Nanobody variants against the bacterial signal transduction protein TRAP

Target, signal transduction protein TRAP: MSLTVNLYYTGKNGSAKRFIEAMINEGIVARIKAQPGNLKYDYFLSYEDPETVLLIDSWINQEALDKHHASDMMKEIAALRDKYDLHMKMERYKEDNGSHNDDHFLRK

Starting nanobody, numbered sequentially along the chain: QLQLVESGGGLVQAGGSMRLSCAASGTITDYWMGWHRQAPGKQRELVAKILPSITYYDDSVKGRFTISRDNTKNTVYLQMNSLKVEDTAVYYCAAVFIYSGEIDYWGQGTQVTVSS

Predicted structure:
Amino acid sequence: MSLTVNLYYTGKNGSAKRFIEAMINEGIVARIKAQPGNLKYDYFLSYEDPETVLLIDSWINQEALDKHHASDMMKEIAALRDKYDLHMKMERYKEDNGSHNDDHFLRK
Amino acid sequence: QLQLVESGGGLVQAGGSMRLSCAASGTITDYWMGWHRQAPGKQRELVAKILPSITYYDDSVKGRFTISRDNTKNTVYLQMNSLKVEDTAVYYCAAVFIYSGEIDYWGQGTQVTVSS
């Protein structure tokens, strides 16, 4: 069962955006996406609150997510979070094998 | 503000078994949960730690100790089998928030004494 974690990072004076830039420039995002079982690791900027960013972080199962959480990259990420003085909220979700009826609303 | 309370310690003969419990005051899903021990005159050392699906053991206890967790009861267990006198120590429960990288909370400890 796949898992998704939404991580909301809030900073000040544009620090959350600079955090994203550091994550990308230091190759951390690329390394995470290369980890077995990563399905998504995408950053989004909040339109209504420019000091908040969202990470959508999806994995094929709990084992893959646990291996990510046990990796040395977590120390690198924590150091960047502290450097940019970010405050974090998170939400955990499991896959919903919903109805194909929702497919009628998708544009191709 | 996670509070950790250990229980289950006591006196046991060498070769015996004992199960320690660590009850948390809140949700443990996003924590590395672990057991450390401190023998007389020694530094506190990691015994075992656990994520929901991954466990780690110190070599000195591998095969004899089993760490497990019940997220619905916010409780972590340490099953200790084939106990040796060298396992005598105060055992501490610890929690590390996955995103912090440092031990955030310690329990008060429970004494385990293994007699020959």
């Amino acid at each position: 069962m796949s898992l998704t974690v939404n991580l909301y990072y809030t900073g000040k004076n544009g620090s959350a955006k600079r955090f994203i830039e550091a994550m990308i420039n230091e190759g951390i995002v690329a390394r995470i996406k290369a980890q077995p079982g990563n399905l998504k690791y995408d950053y989004f900027l909040s339109y209504e609150d420019p000091e908040t960013v969202l990470l959508i972080d999806s994995w094929i199962n709990q084992e893959a997510l646990d291996k990510h959480h046990a990796s040395d990259m977590m120390k690198e990420i924590a150091a960047l979070r502290d450097k940019y003085d970010l405050h974090m909220k998170m939400e955990r979700y499991k896959e919903d094998n919903g109805s194909h009826n929702d497919d009628h609303f998708l544009r191709k | 503000q996670l509070q950790l309370v250990e229980s289950g310690g006591g006196l046991v003969q060498a070769g015996g078994s004992m199960r320690l419990s660590c009850a948390a005051s809140g949700t443990i899903t996003d924590y590395w949960m672990g057991w450390h021990r401190q023998a007389p005159g020694k530094q506190r050392e990691l015994v075992a730690k656990i994520l929901p699906s991954i466990t780690y053991y110190d070599d000195s206890v591998k095969g004899r100790f089993t760490i497990s967790r019940d997220n619905t009861k916010n409780t972590v267990y340490l099953q200790m089998n084939s106990l040796k006198v060298e396992d005598t120590a105060v055992y501490y429960c610890a929690a590390v928030f996955i995103y912090s990288g440092e031990i955030d909370y310690w329990g008060q400890g429970t004494q385990v004494t293994v007699s020959s």

All structures and binding outcomes here are in silico predictions from a model's assessment of the interface, not measurements.

The first design changes binder Leu51 to Ile in CDR2, where the leucine rests against target Asp66. The predicted consequence for complex formation is a loss. The variant has no reliable pose, but branching closer to the backbone may fit this spot poorly. The starting sequence remains the parent, the best design so far.

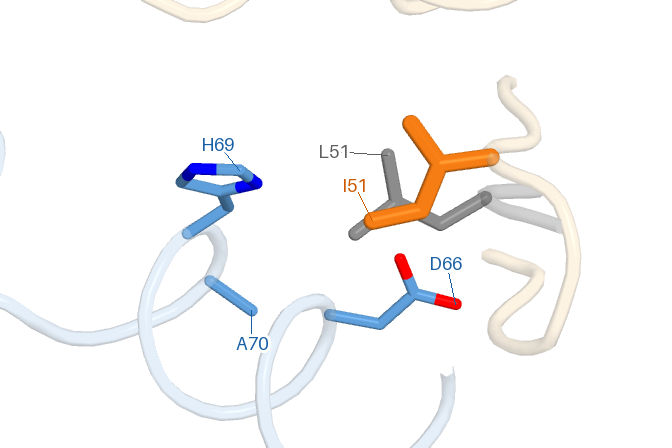
Leu51 to Ile near target Asp66, His69 and Ala70, with the old side chain gray, the new one orange and target residues blue. Here and below, any dashes link polar atoms that lie close in one sampled model; the text follows the consensus of the predictions, so the two can differ.

The next design pairs Leu51 to Ile with Pro52 to Ile. Both original residues touch target Asp66, and the proline also meets Gln62. With this double replacement, predicted affinity decreases sharply. The model cannot place the binder with confidence; losing the rigid proline may compound the trouble at position 51.

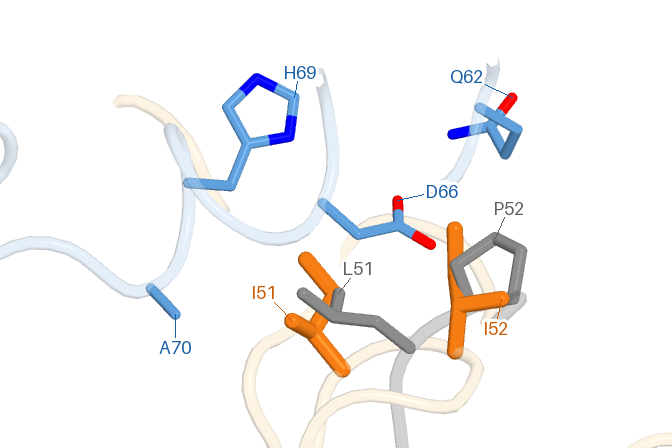
Leu51 to Ile and Pro52 to Ile near target Gln62, Asp66, His69 and Ala70.

In CDR1, Thr29 to Ile alters a residue lying against target Arg92. Here, modelled binding gets better, and the design becomes the parent. Ile29 keeps the contact, and its greater hydrophobic surface probably suits the arginine's aliphatic stem. Elsewhere, binder Tyr99 reaches target His69, and binder Glu102 comes near the similarly charged target Asp82.

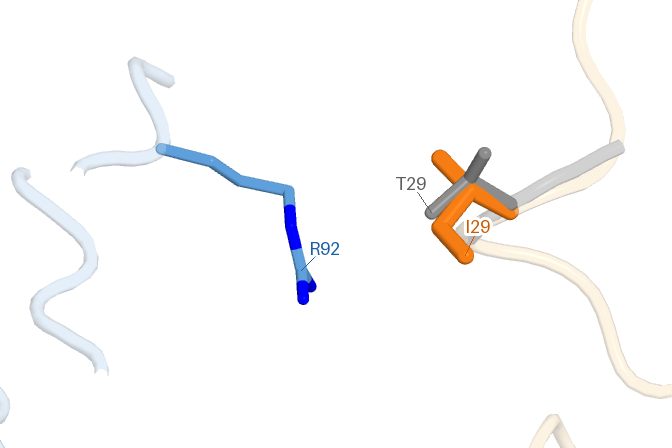
Thr29 to Ile beside target Arg92.

Gly101 to Leu adds a side chain at a CDR3 position with no consistent target contact. The predicted effect is weaker binding. Leu101 touches target Ala78, and binder Glu102 no longer sits near target Asp82. Both changes look favorable, so the contacts do not explain the result.

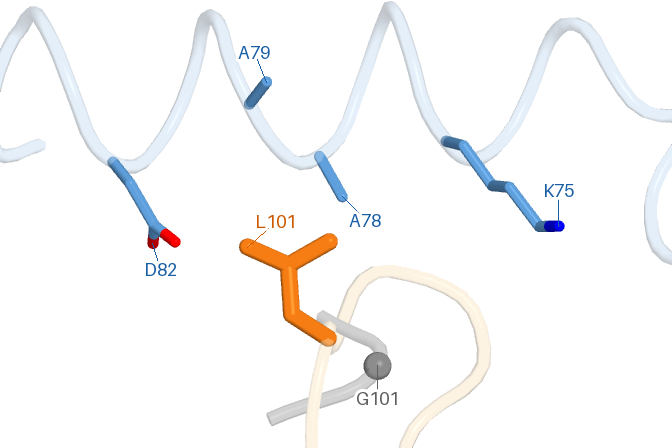
Gly101 to Leu near target Lys75, Ala78, Ala79 and Asp82.

Tyr99 to Met replaces a CDR3 residue that contacts target Leu7, His69, Met88 and Met90 and makes a backbone hydrogen bond with Arg81. With methionine in place, computed binding is far weaker than for the parent. No dependable pose emerges. A flexible chain probably cannot fill this largely hydrophobic patch as the broad ring does.

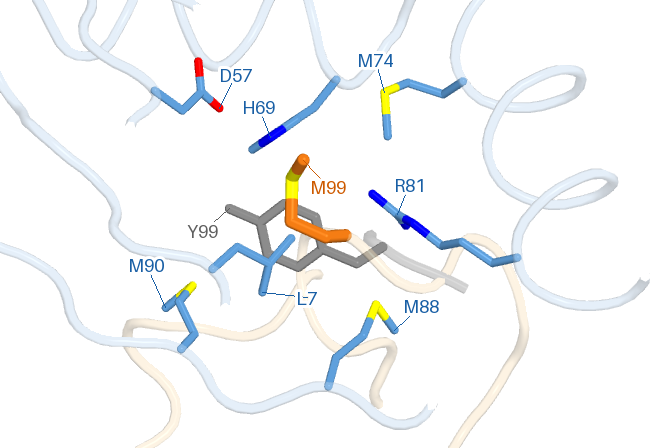
Tyr99 to Met among target Leu7, His69, Arg81, Met88 and Met90.

Asp30 to Tyr comes together with Ile98 to Leu. In the parent, Asp30 touches target Met90 and forms a salt bridge with Arg92, while binder Ile98 leans on target His69. For complex formation, the prediction is a large loss. The binder's placement is uncertain, and neither replacement can be blamed alone.

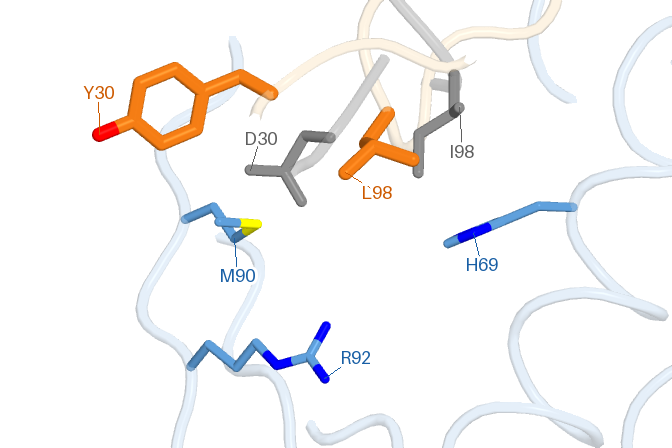
Asp30 to Tyr and Ile98 to Leu near target His69, Met90 and Arg92.

Ser53 to Gly trims a CDR2 residue that hydrogen bonds to target Asp66 through both backbone and side chain. In this case, affinity is expected to decrease greatly. There is no trustworthy pose to inspect, but glycine may loosen the loop while leaving no side chain against the target helix.

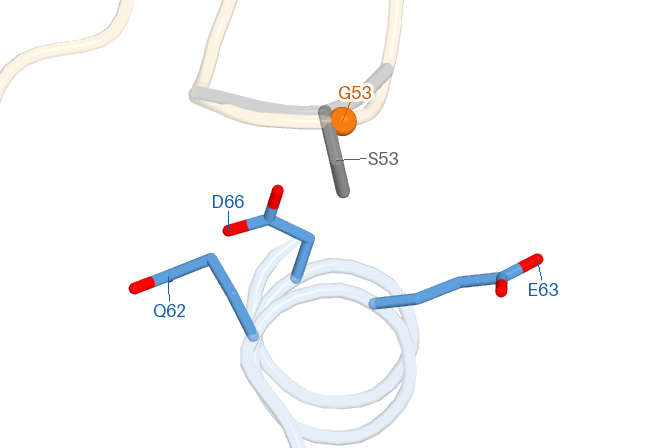
Ser53 to Gly, laid onto the parent's pose, near target Gln62, Glu63 and Asp66.

Another design combines Leu51 to His with Phe97 to His, at positions touching target Asp66 and Met88 respectively. When it comes to this pair, predicted binding gets much worse. The model settles on no clear arrangement. Making two hydrophobic contacts more polar is a plausible cause, though their shares cannot be separated.

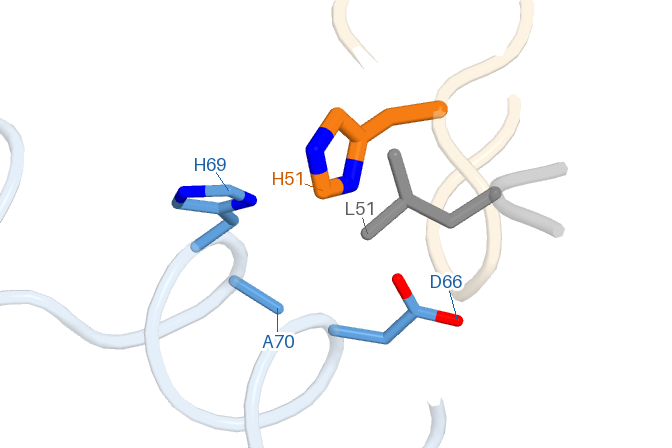
Leu51 to His near target Asp66, His69 and Ala70.

Tyr99 to Ser removes the ring that lies among target Leu7, His69, Met88 and Met90. The expected effect is that binding gets far weaker. As with methionine, the pose is unreliable. Both could in principle keep the backbone bond to target Arg81, which suggests that the tyrosine side chain itself matters.

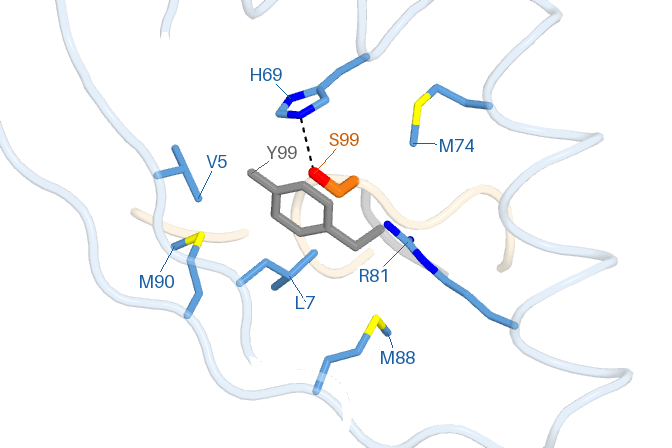
Tyr99 to Ser among target Leu7, His69, Met74, Met88 and Met90.

Asp30 to Tyr is next paired with Gly101 to Leu. The aspartate meets target Met90 and Arg92, while the glycine has no regular partner. With both replacements in place, predicted binding is stronger than for the parent, and both are carried forward. Tyr30 gives up the salt bridge but stays against target Met90, and Leu101 lies on target Lys75 and Ala78. Binder Tyr99 trades target His69 for Ile77, and binder Glu102 leaves target Asp82. Since Leu101 alone is unfavorable, Tyr30 makes the difference in this setting, perhaps by laying its ring on the methionine.

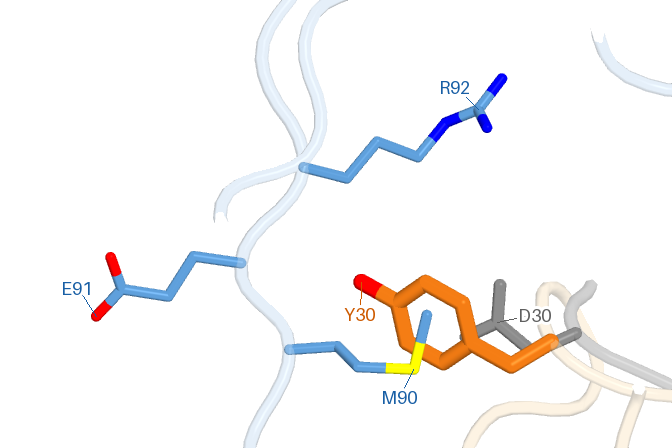
Asp30 to Tyr near target Met90, Glu91 and Arg92.

Tyr56 to Asn accompanies Ile98 to Val. The tyrosine has no lasting target contact, and the isoleucine now touches target His69 and Met74. The computed consequence for complex formation is a gain, making this the parent. Val98 keeps both contacts and Asn56 adds none, so neither the cause nor the responsible replacement is evident.

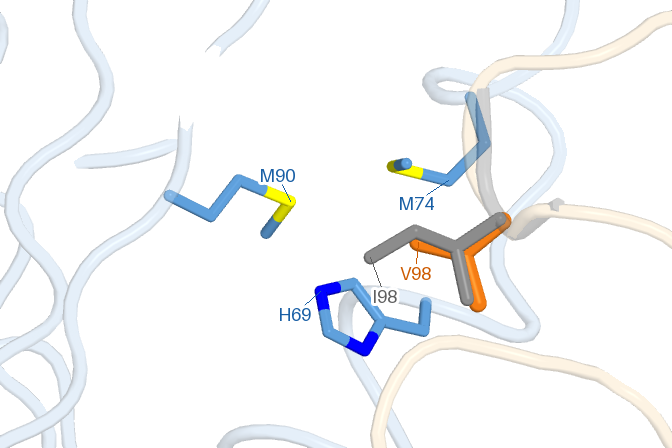
Ile98 to Val near target His69, Met74 and Met90.

Val96 to Gln changes a CDR3 residue that makes no stable contact with the target. With this replacement, affinity is predicted to increase, and the glutamine is kept. Gln96 also stays off the target, but binder Leu101 now reaches target Ala79, hinting at an indirect effect on how the loop sits.

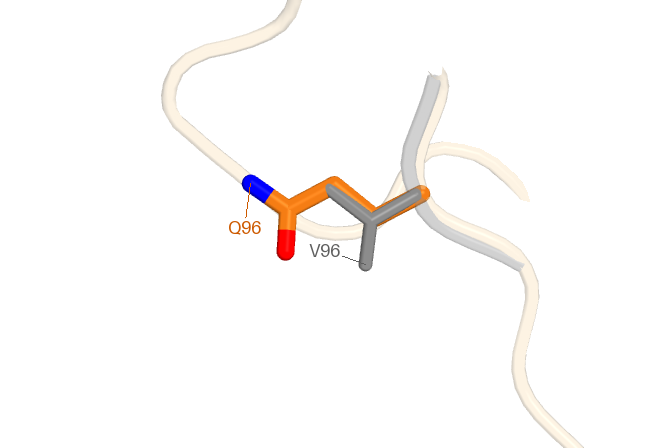
Val96 to Gln, with no target residue close enough to draw.

Val98 to Leu lengthens the side chain facing target His69 and Met74. Modelled binding gets better, giving a new parent. Leu98 retains only the His69 contact, so any improvement in fit is not obvious from its partners. The same leucine fares badly alongside Tyr30 in an earlier design, suggesting that its value depends on the surrounding residues.

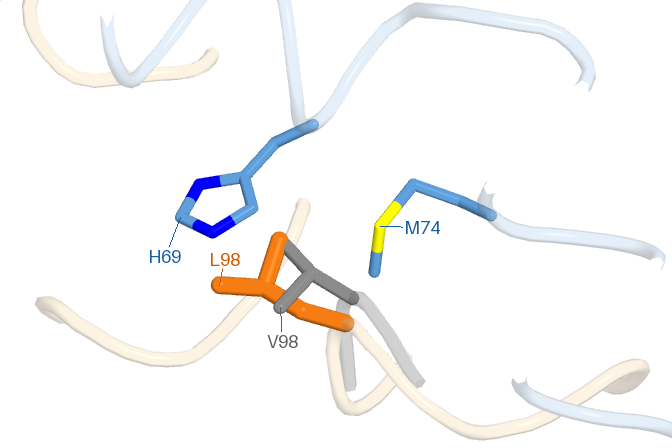
Val98 to Leu beside target His69 and Met74.

Ser53 to Asn is combined with Leu101 to Trp. The serine touches target Glu63 and hydrogen bonds to Asp66, while the leucine covers target Lys75, Ala78 and Ala79. The predicted effect is much weaker binding. No convincing pose is found. Tryptophan may be too bulky against the helix, or asparagine may disturb CDR2.

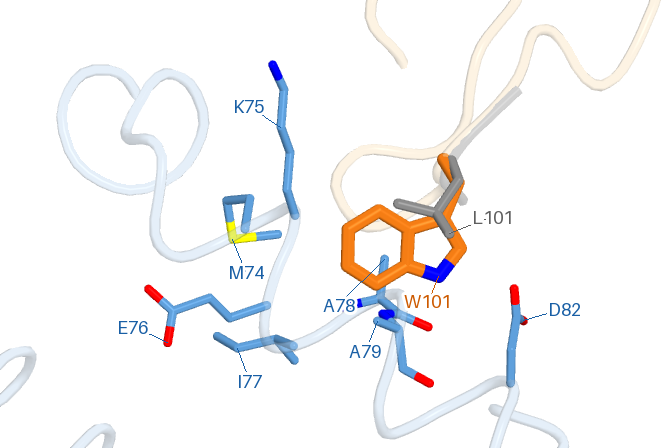
Leu101 to Trp, laid onto the parent's pose, near target Lys75, Ala78 and Ala79.

Ser53 to Arg puts a positive charge where the serine meets target Glu63 and Asp66. With arginine in place, computed binding is weaker than for the parent. Arg53 lies against target Gln62, Glu63 and Asp66 and keeps the backbone bond to Asp66, and binder Ile54 adds another. These contacts apparently do not repay the lost side-chain hydrogen bond and the cost of ordering a long chain.

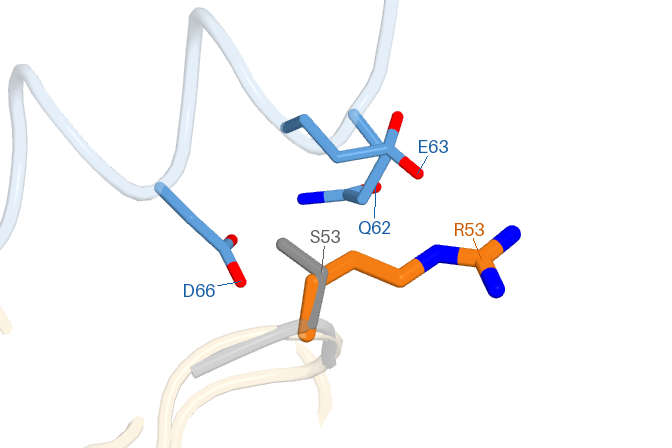
Ser53 to Arg near target Gln62, Glu63 and Asp66.

Leu98 to Tyr offers an aromatic ring where the leucine touches target His69. The predicted consequence for complex formation is a loss. Tyr98 meets the same histidine and gains no partner, so the site probably prefers a smaller aliphatic group.

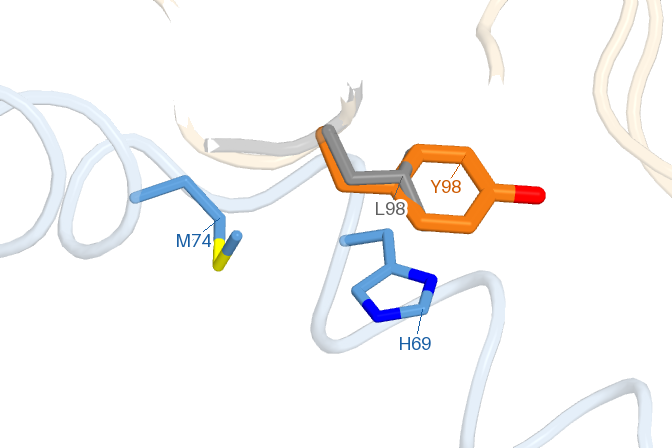
Leu98 to Tyr beside target His69 and Met74.

Pro52 to Ile, now on its own, replaces the ring resting on target Gln62 and Asp66. In this event, affinity is expected to decrease steeply. Ile52 holds no consistent target contact, and binder Ile29 loses target Arg92. The proline probably maintains a CDR2 shape that helps seat the whole nanobody.

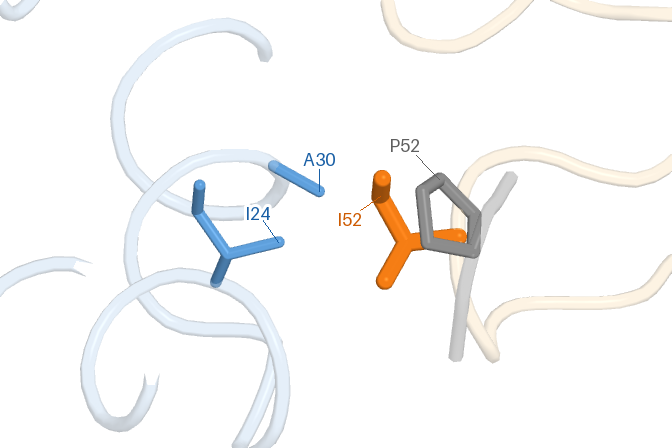
Pro52 to Ile, with the parent laid onto the new pose, near target Ile24 and Ala30.

Ser53 to His replaces the serine that touches target Glu63 and hydrogen bonds to Asp66. Predicted binding stays about where it is, and the parent is retained. His53 keeps the backbone bond and rests on target Gln62 and Asp66, which may offset the missing side-chain hydrogen bond.

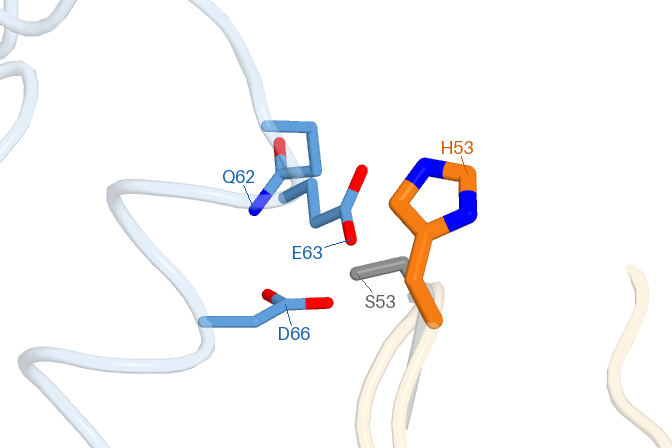
Ser53 to His near target Gln62, Glu63 and Asp66.

The best design overall carries Thr29 to Ile, Asp30 to Tyr, Tyr56 to Asn, Val96 to Gln, Ile98 to Leu and Gly101 to Leu. It is predicted to bind far better than the start, with a confidently modelled interface.

Its sequence: QLQLVESGGGLVQAGGSMRLSCAASGTIIYYWMGWHRQAPGKQRELVAKILPSITNYDDSVKGRFTISRDNTKNTVYLQMNSLKVEDTAVYYCAAQFLYSLEIDYWGQGTQVTVSS

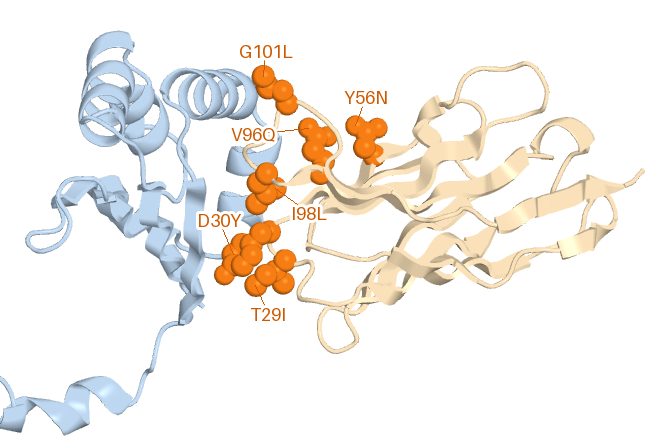
The final complex, with the target pale blue, the binder pale orange and side chains that differ from the start as orange spheres.

The predictions favor a binder that brings hydrophobic CDR3 side chains to this target. Binder Tyr99 is central, lying against target Leu7, Met74, Ile77 and Met88, with binder Phe97 nearby on target Arg81, Met88 and Met90. In the final setting, leucine is preferred over valine or tyrosine at binder position 98, against target His69. CDR1 does best with Ile29 and Tyr30 over the target strand bearing Met90 and Arg92. Binder Leu101 is supported only in company with Tyr30, and Gln96 seems to help indirectly.

Around target Asp66, the predictions favor keeping binder Leu51 and Pro52, with serine or histidine at position 53. They argue against isoleucine at 51 or 52, glycine or arginine at 53, and giving up the ring at 99. Replacements at 30, 98 and 101 are best judged in combination, since the same residue can appear in both better and worse designs.